The starting design is a 64-residue minibinder that lays two helices and their connecting loop against its target, the [ribosomal protein bS18]-alanine N-acetyltransferase of an unclassified Nitrospirota bacterium. All structures and binding effects here are inferred by computation, not observed in experiments.

Target sequence: MTEILFQRMKEEDLPEVLGIATLSFTAPWSEALFRIELQSPLSRPIVARQQGRIAGYLCSNLVLDEAQVLDLAVRPDLRRQGIASALIRETLACLRGKGCRAVFLEVRASNRAALALYAAEGFEVTGTRKNYYTSPLEDAVTMVLRFNS

Starting design: MTIREKIEELQREAREANRRYRHLRQGDGGDLSDAEFAEMKRHIEDLVEEVERYVKALEELEAQ

Modelled complex:
């Protein structure tokens, strides 16, 4: 197994992070949107580093006792190696340690791999949001993980 | 309004603002500029800081 190192995302990581986002999404975040999360004390943007390179990232925030997964992506050539699960687990462990009670997210309804991934990590479906995504138009499935259930 | 009631009000506002932020960042919020998203984030941060100030004030009153 190749070791994965988790680190807080830094400004110098943005070129690699933006590259991953562009390869992963039709409507990726702008650099400015990533910088909002880098600069916020409420946010924990992290990278997964493997052999000195960024393999993936997860942006989350915690407001009071509620957290959100805002963005998650893994390099396409490194997918299906457990990197996304590892990013999620690292994030959940940190949030649990900070007294978080619930973690919320949205997933494209067609993204069966992500739905299965989040379900395996303990997220439960709570509903749908019609036409939530616009590029292309698609419903979102909403999911929550509650700690201390 | 008591200090505890003010804290609860601010907490509700912060959670609502944060849920709106998530909704717009991930979904059909393409009409907002990057600057508008930054302002929303600062607003949430300000609400959380205000909660913290009121909690500290309450703790100081209760310690007397």
């Amino acid at each position: 197994m190749t070791e994965i190192l988790f680190q807080r995302m830094k400004e110098e990581d943005l070129p690699e992070v933006l590259g991953i986002a562009t390869l992963s999404f039709t409507a990726p975040w702008s650099e400015a949107l990533f910088r909002i999360e880098l600069q916020s004390p409420l946010s924990r943007p992290i990278v997964a580093r493997q052999q000195g390179r960024i393999a993936g990232y997860l942006c989350s925030n915690l407001v009071l006792d509620e957290a959100q997964v805002l963005d998650l992506a893994v390099r396409p050539d490194l997918r299906r190696q457990g990197i996304a699960s590892a990013l999620i687990r690292e994030t959940l462990a940190c949030l649990r340690g900070k007294g978080c009670r619930a973690v919320f997210l949205e997933v494209r309804a067609s993204n069966r791999a992500a739905l299965a991934l989040y379900a395996a990590e303990g997220f439960e479906v709570t509903g749908t949001r019609k036409n939530y995504y616009t590029s292309p138009l698609e419903d979102a499935v909403t999911m929550v993980l509650r700690f201390n259930s | 309004m008591t200090i505890r009631e003010k804290i609860e009000e601010l907490q509700r506002e912060a959670r609502e603002a944060n849920r709106r932020y998530r909704h717009l960042r991930q979904g059909d919020g393409g009409d907002l500029s990057d600057a508008e998203f930054a302002e929303m984030k600062r607003h949430i941060e300000d609400l959380v800081e205000e909660v913290e100030r009121y909690v500290k004030a309450l703790e100081e009153l209760e310690a007397q």

The binder's first helix runs from target Leu64, past target Gln68 and Leu70, to target Trp29 and Tyr132. Its second helix returns along target Leu33, Ile36 and Leu42. Below, residues belong to the binder unless marked as the target's. Each design is made from the reference, the best design up to that point.

The first design is His23Arg/Lys41Met. His23, in the first helix, rests on target Tyr132. Lys41, in the second, lies against target Ile36 and Ser40, with a salt bridge to target Glu37 and a hydrogen bond to target Ser43. Judged against the start, the pair confers improved predicted binding and becomes the reference. Arg23 keeps a backbone hydrogen bond to target Tyr132 and meets target Arg129 despite their like charges, while Met41 retains only the packing. Position 41 may be better off uncharged, but neither change is tested alone.

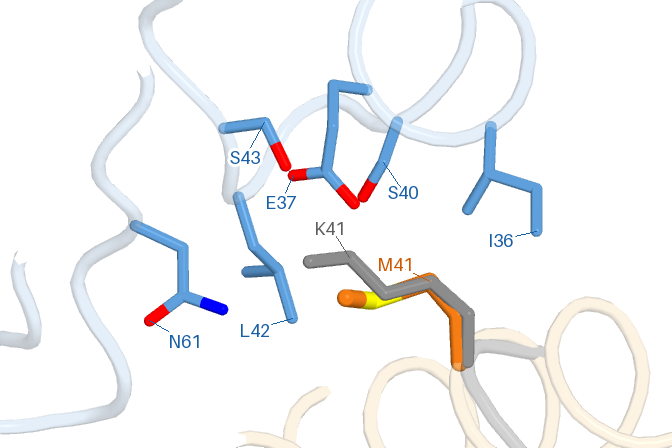
Lys41Met beside target Ile36, Glu37 and Ser40, with the old side chain gray, the new one orange and target residues blue. The close-ups each come from a single predicted structure, whose polar contacts are dashed; the text goes by what most predictions agree on, which may be fewer bonds.

Arg25Glu/Ile44Leu alters both helices. Arg25 lies against target Trp29 and Leu33 and pairs with target Glu37, while Ile44 touches target Val63. In the model, the combination appears highly detrimental to binding. Leu44 adds contact with target Leu42, but Glu25 puts a negative charge beside target Glu37. Turning a salt bridge into a repulsion is the likely cost.

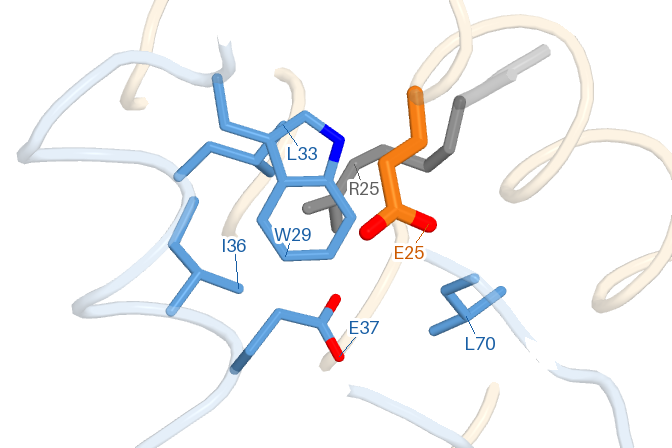
Arg25Glu with target Trp29, Leu33 and Glu37.

Leu24Trp/Glu45Arg replaces a leucine with no lasting target contact and a second-helix glutamate that hydrogen-bonds to target Ser40 and touches target Leu42. Against the reference, this variant loses on predicted affinity. Trp24 finds no partner, and Arg45 lies on target Pro41 and Leu42 without the hydrogen bond, whose loss may explain the decline.

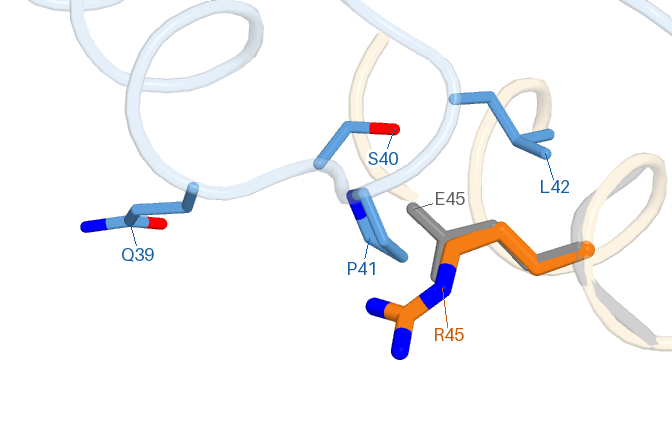
Glu45Arg near target Ser40, Pro41 and Leu42.

Arg25Phe/Ile44Val returns to the arginine paired with target Glu37 and the isoleucine on target Val63. The resulting design is predicted to be a much looser binder than the reference. Phe25 still covers target Trp29 and Leu33, and Val44 touches target Leu42 and Val63. The salt bridge is gone, suggesting that nonpolar contact cannot stand in for the charge.

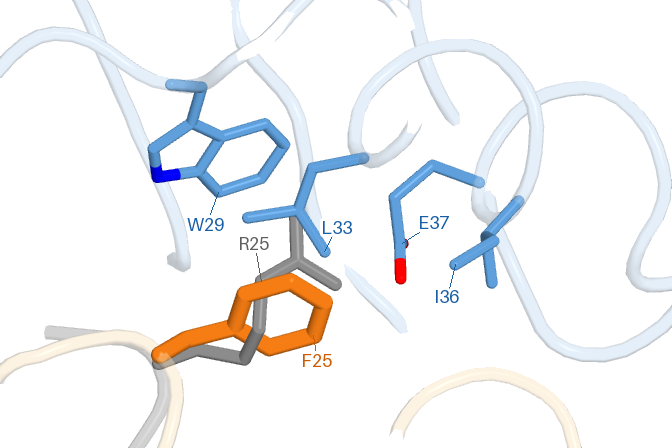
Arg25Phe with target Trp29, Leu33 and Glu37.

In Gln11Lys/Asp28Glu, the original glutamine sits on target Leu64. The loop aspartate pairs with target Arg108 and hydrogen-bonds to the backbone of target Thr134 and Ser135. Judged against the reference, the changes confer essentially no difference in computed binding and are not kept. Lys11 stays on target Leu64, while Glu28 only grazes target Tyr132. The lost loop interactions may be worth little, as is common where water competes for polar groups.

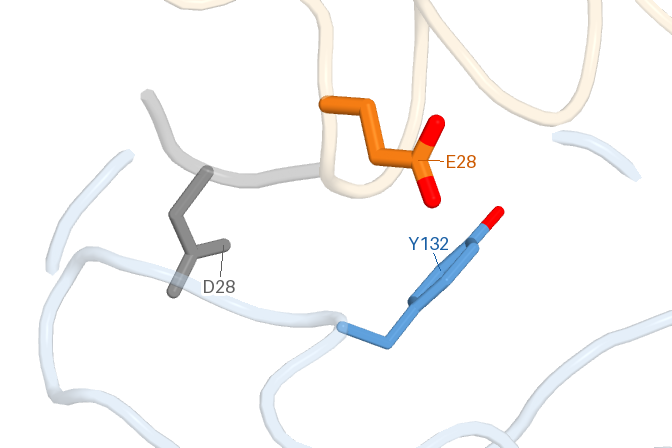
Asp28Glu near target Tyr132, with the old binder laid onto the new pose.

Asn18Ala/Arg22Asn shortens neighboring side chains on the first helix. Asn18 hydrogen-bonds to target Asn61 and Gln68, and Arg22 lies along target Gln68 and Leu70 to pair with target Glu106. The changes appear beneficial to predicted binding, and this design becomes the reference. Ala18 keeps contact with target Val63, while Asn22 preserves the packing and takes over the hydrogen bond to target Asn61. Smaller residues may seat the helix more comfortably, though their separate contributions are unknown.

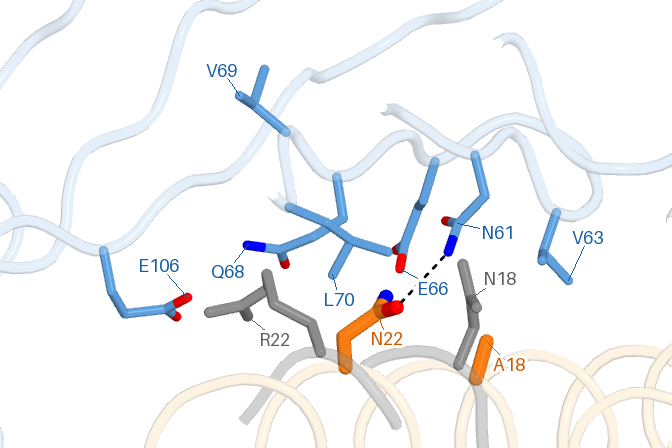
Asn18Ala and Arg22Asn among target Asn61, Val63, Gln68, Leu70 and Glu106.

Gln26Trp/Ala38Arg enlarges a glutamine that touches target Leu70 and Tyr132 and hydrogen-bonds to target Glu106, along with an alanine on target Ile36. The variant roughly ties on modelled affinity, so the reference stands. Trp26 reaches target Phe25, Trp29, Tyr132 and Tyr133, and Arg38 hydrogen-bonds to target Gln39. These gains may be offset elsewhere, since Asp34 lets go of target Ser30 and Leu33.

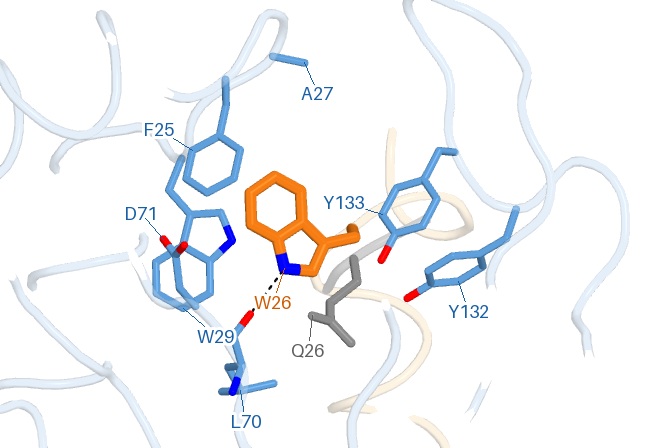
Gln26Trp among target Phe25, Trp29, Tyr132 and Tyr133.

Asn22Glu/Met41Tyr replaces the asparagine bonded to target Asn61 and the methionine now resting on target Ile36, Ser40 and Leu42. The result is expected to bind more loosely than the reference. Tyr41 hydrogen-bonds to target Glu37 and Asn61, and Glu22 to target Tyr132, but Glu22 also sits close to target Glu106. That repulsion may outweigh the new bonds.

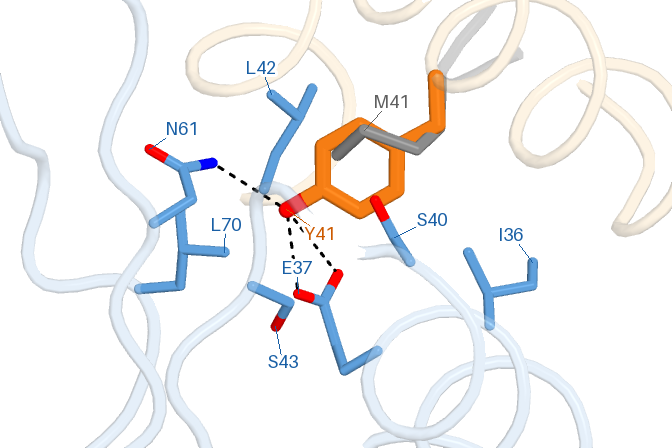
Met41Tyr with target Ile36, Glu37, Leu42 and Asn61.

Asn22Arg/Arg25Met changes the partners of target Asn61 and Glu37, respectively. Judged against the reference, it confers diminished binding in the prediction. Arg22 regains its salt bridge to target Glu106, while Met25 lies on target Trp29 and Leu33 with no charge to offer target Glu37. The restored bridge apparently does not make up for the polar contacts given up at the two positions.

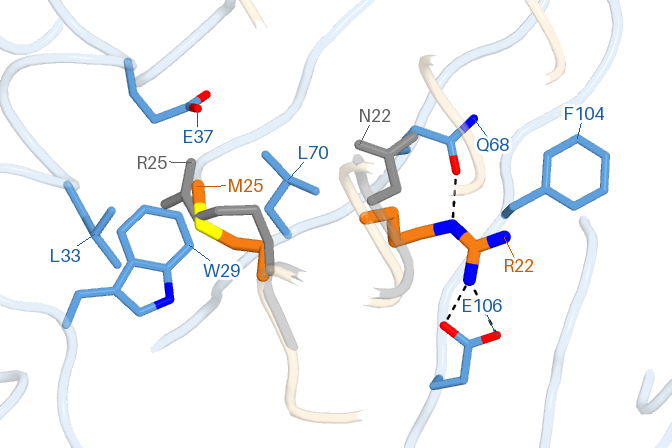
Asn22Arg and Arg25Met with target Trp29, Leu33, Glu37, Gln68 and Glu106.

In Asn22Leu/Phe37Glu, the outgoing residues are the asparagine bonded to target Asn61 and a second-helix phenylalanine on target Leu33. The pair appears strongly detrimental to computed binding. Leu22 touches target Gln68 and Glu106 without the bond to target Asn61, and the binder's new Glu37 remains on target Leu33. Both look mismatched, with a nonpolar side chain among polar groups and a charge against a leucine.

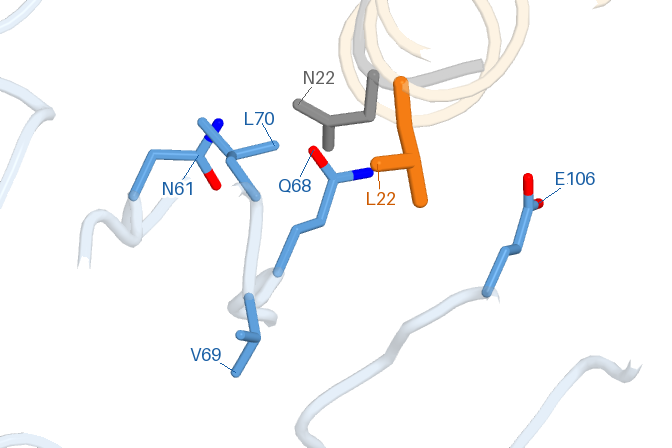
Asn22Leu beside target Asn61, Gln68 and Glu106.

Arg25Gly/Glu45Thr replaces the arginine spanning target Trp29, Leu33 and Glu37, and the glutamate bonded to target Ser40. Against the reference, the variant loses heavily on predicted affinity. Gly25 scarcely reaches target Trp29, and Thr45 touches only target Pro41. Lost packing and polar bonds on both helices are the probable cause, and glycine may also destabilize the first helix.

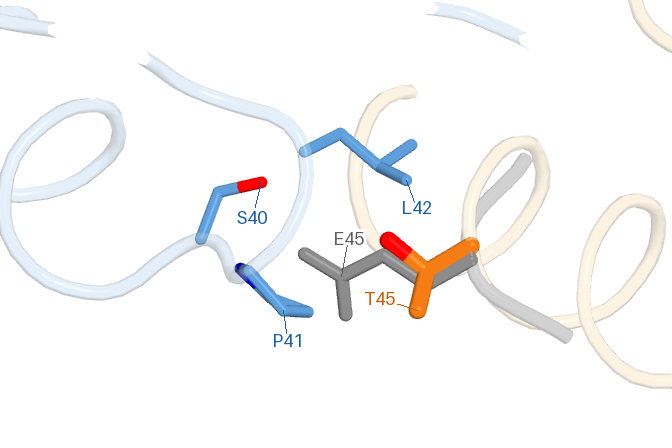
Glu45Thr near target Ser40, Pro41 and Leu42.

Ala14Val/Tyr21Trp enlarges two lightly engaged residues of the first helix. Ala14 brushes target Val63 and Leu64, and Tyr21 skims target Ile36, Glu37, Asn61 and Leu70. The design is computed to be a far looser binder than the reference. Val14 settles on target Leu64 and Trp21 on target Leu70, but Ile44 loses target Leu42 and Val63. The added bulk may prop the second helix away from the surface.

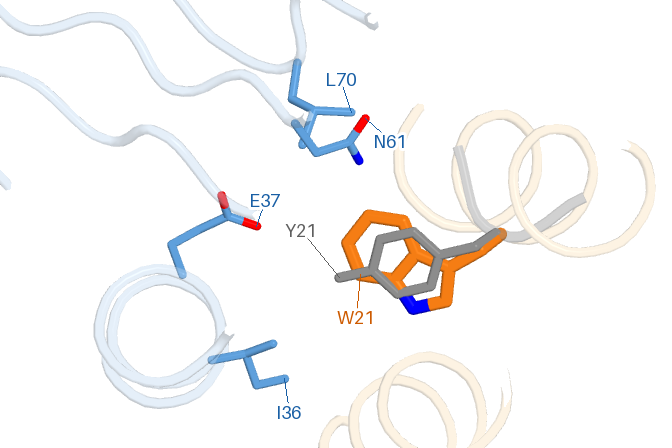
Tyr21Trp among target Ile36, Glu37, Asn61 and Leu70.

Tyr21Glu/Gly27Arg changes the same tyrosine and a loop glycine in faint contact with target Tyr132 and Thr134. Judged against the reference, it confers greatly diminished predicted binding. Arg27 reaches target Thr134 and the backbone of target Asn131, but Glu21 holds no stable contact, and Arg23 parts from target Arg129 and Tyr132. The tyrosine may help position the helix, or the loop may need glycine's flexibility.

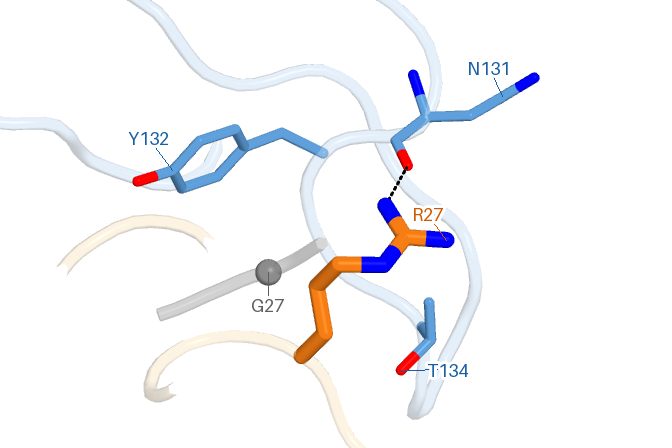
Gly27Arg beside target Asn131, Tyr132 and Thr134.

Asn22Arg/Met41Arg puts arginines in place of the asparagine bonded to target Asn61 and the methionine on target Ile36, Ser40 and Leu42. As modelled, this appears very detrimental to binding. Arg22 pairs with target Glu106 and Arg41 with target Glu37, while their contacts with target Asn61 and Leu42 disappear. Crowding long, positive side chains near Arg25 may cost more than the salt bridges return.

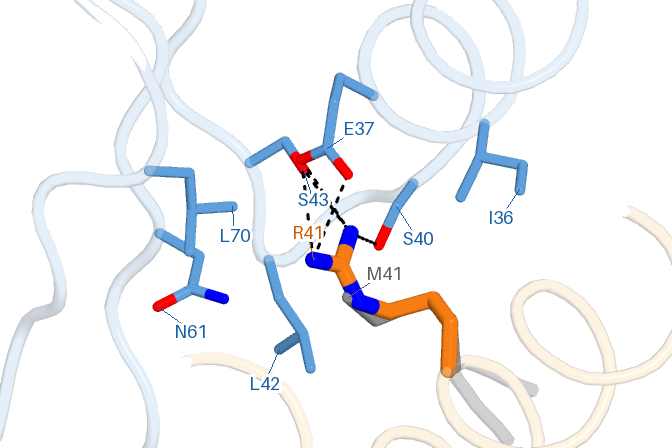
Met41Arg with target Ile36, Glu37, Ser40 and Leu42.

Arg15Lys/Met41Ser changes that methionine together with a first-helix arginine that lies on target Leu64 and Glu66 and pairs with target Asp65. The variant about ties with the reference on predicted affinity and is not carried forward. Lys15 reproduces the arginine's contacts, while Ser41 only brushes target Ile36 and Ser40. This suggests that methionine's packing is not essential.

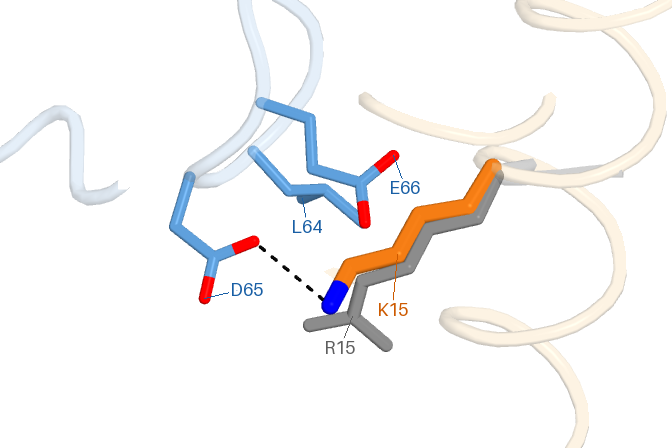
Arg15Lys beside target Leu64, Asp65 and Glu66.

Arg15Lys/Arg19Asp alters the arginines paired with target Asp65 and Glu66, respectively. The design is predicted to be about as tight a binder as the reference, which stays in place. Asp19 loses the salt bridge and just grazes target Arg129, but Lys15 now pairs with both acidic residues. One positive side chain may be enough for this patch.

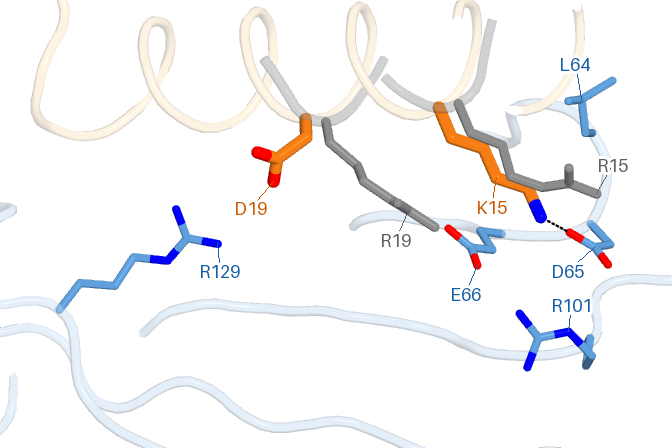
Arg15Lys and Arg19Asp with target Leu64, Asp65, Glu66 and Arg129.

Asp28Val/Ala38Ile replaces the loop aspartate, which now rests on target Tyr132, and the alanine on target Ile36. Judged against the reference, it confers no appreciable change in modelled binding and is not adopted. Val28 and Ile38 keep the same partners, so extra nonpolar bulk seems to gain little at these sites.

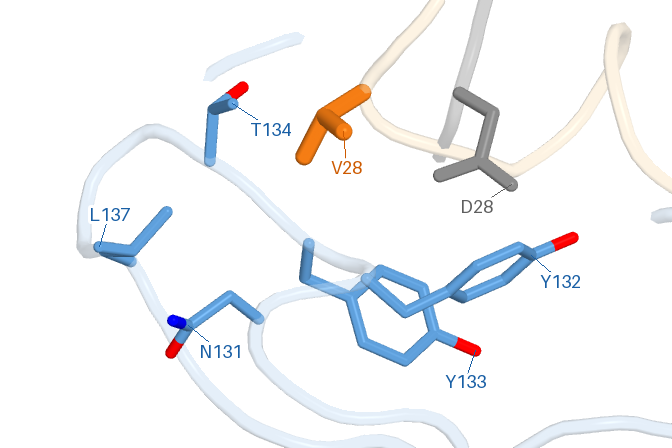
Asp28Val near target Tyr132, Tyr133 and Thr134.

Tyr21Gln/Met41Leu swaps the tyrosine that skims target Glu37 and Leu70 and the methionine on target Ile36, Ser40 and Leu42. The pair appears sharply detrimental to predicted binding. Gln21 has no persistent contact, Leu41 keeps only target Ser40, and Asn22 shifts its hydrogen bond from target Asn61 to target Glu106. Since position 41 tolerates serine, losing the tyrosine is the likelier cause, although branched leucine may also fit poorly.

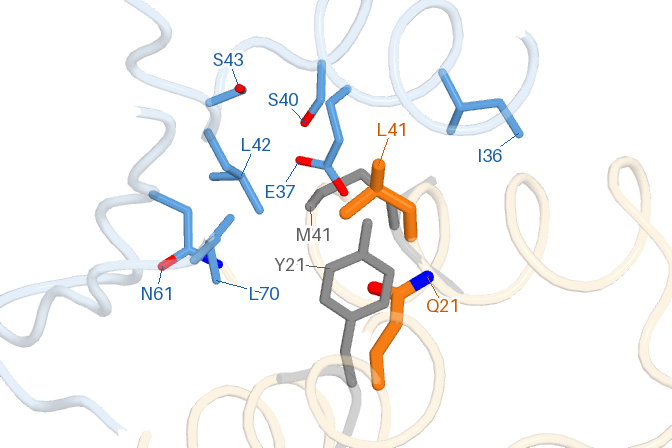
Tyr21Gln and Met41Leu among target Ile36, Glu37, Ser40, Asn61 and Leu70.

Ala18Val/Tyr21Val changes the alanine on target Val63 and the lightly touching tyrosine one helical turn away. Against the reference, the variant loses by a wide margin on computed affinity. Val18 stays on target Val63, Val21 makes no lasting contact, and both Arg23 and Asp28 leave target Tyr132. Loss of the ring and valine's low helix propensity may both contribute.

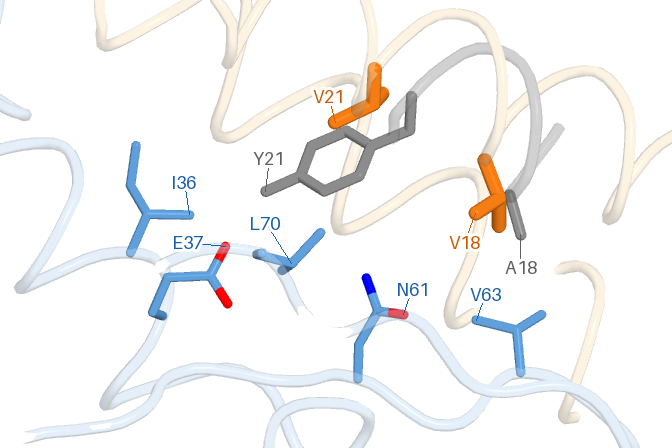
Ala18Val and Tyr21Val with target Glu37, Asn61, Val63 and Leu70.

The best design overall is Asn18Ala/Arg22Asn/His23Arg/Lys41Met. It is predicted to bind far better than the start, and its interface is modelled with confidence.

Final design: MTIREKIEELQREAREAARRYNRLRQGDGGDLSDAEFAEMMRHIEDLVEEVERYVKALEELEAQ

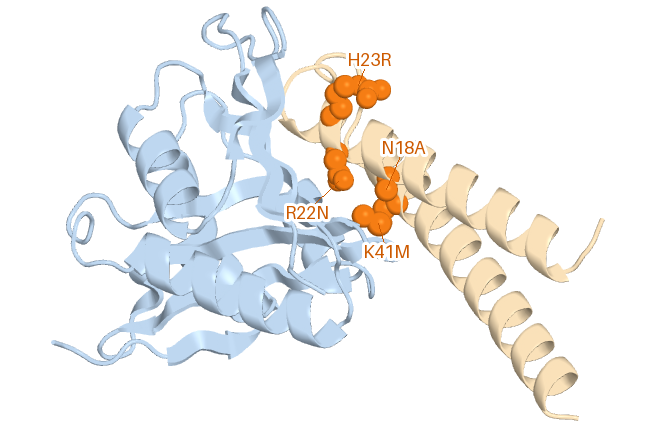
The whole final complex, with the target pale blue, the binder pale orange and side chains that differ from the start as orange spheres.

The predictions favor an interface centered on the first helix, with arginine at position 25 to cover target Trp29 and Leu33 and pair with target Glu37, and tyrosine at 21. Every design replacing either fares worse, always alongside a second change, and the tyrosine's light contacts do not explain its apparent importance. They also favor a small Ala18 on target Val63 together with a neutral, polar Asn22 at target Asn61, and a positive residue at 15 beside target Asp65. Arg23 is favored jointly with Met41, where serine is also tolerated.

On the second helix, the predictions support keeping nonpolar Phe37 and Ile44 against target Leu33, Leu42 and Val63, and Glu45 bonded to target Ser40. Positions 11, 19, 26, 28 and 38 accept the substitutions tried. The choices to avoid appear to be acidic residues facing target Glu37 or Glu106, arginine or leucine at 22, arginine at 41, and any trade of Tyr21 or Arg25 for contacts elsewhere.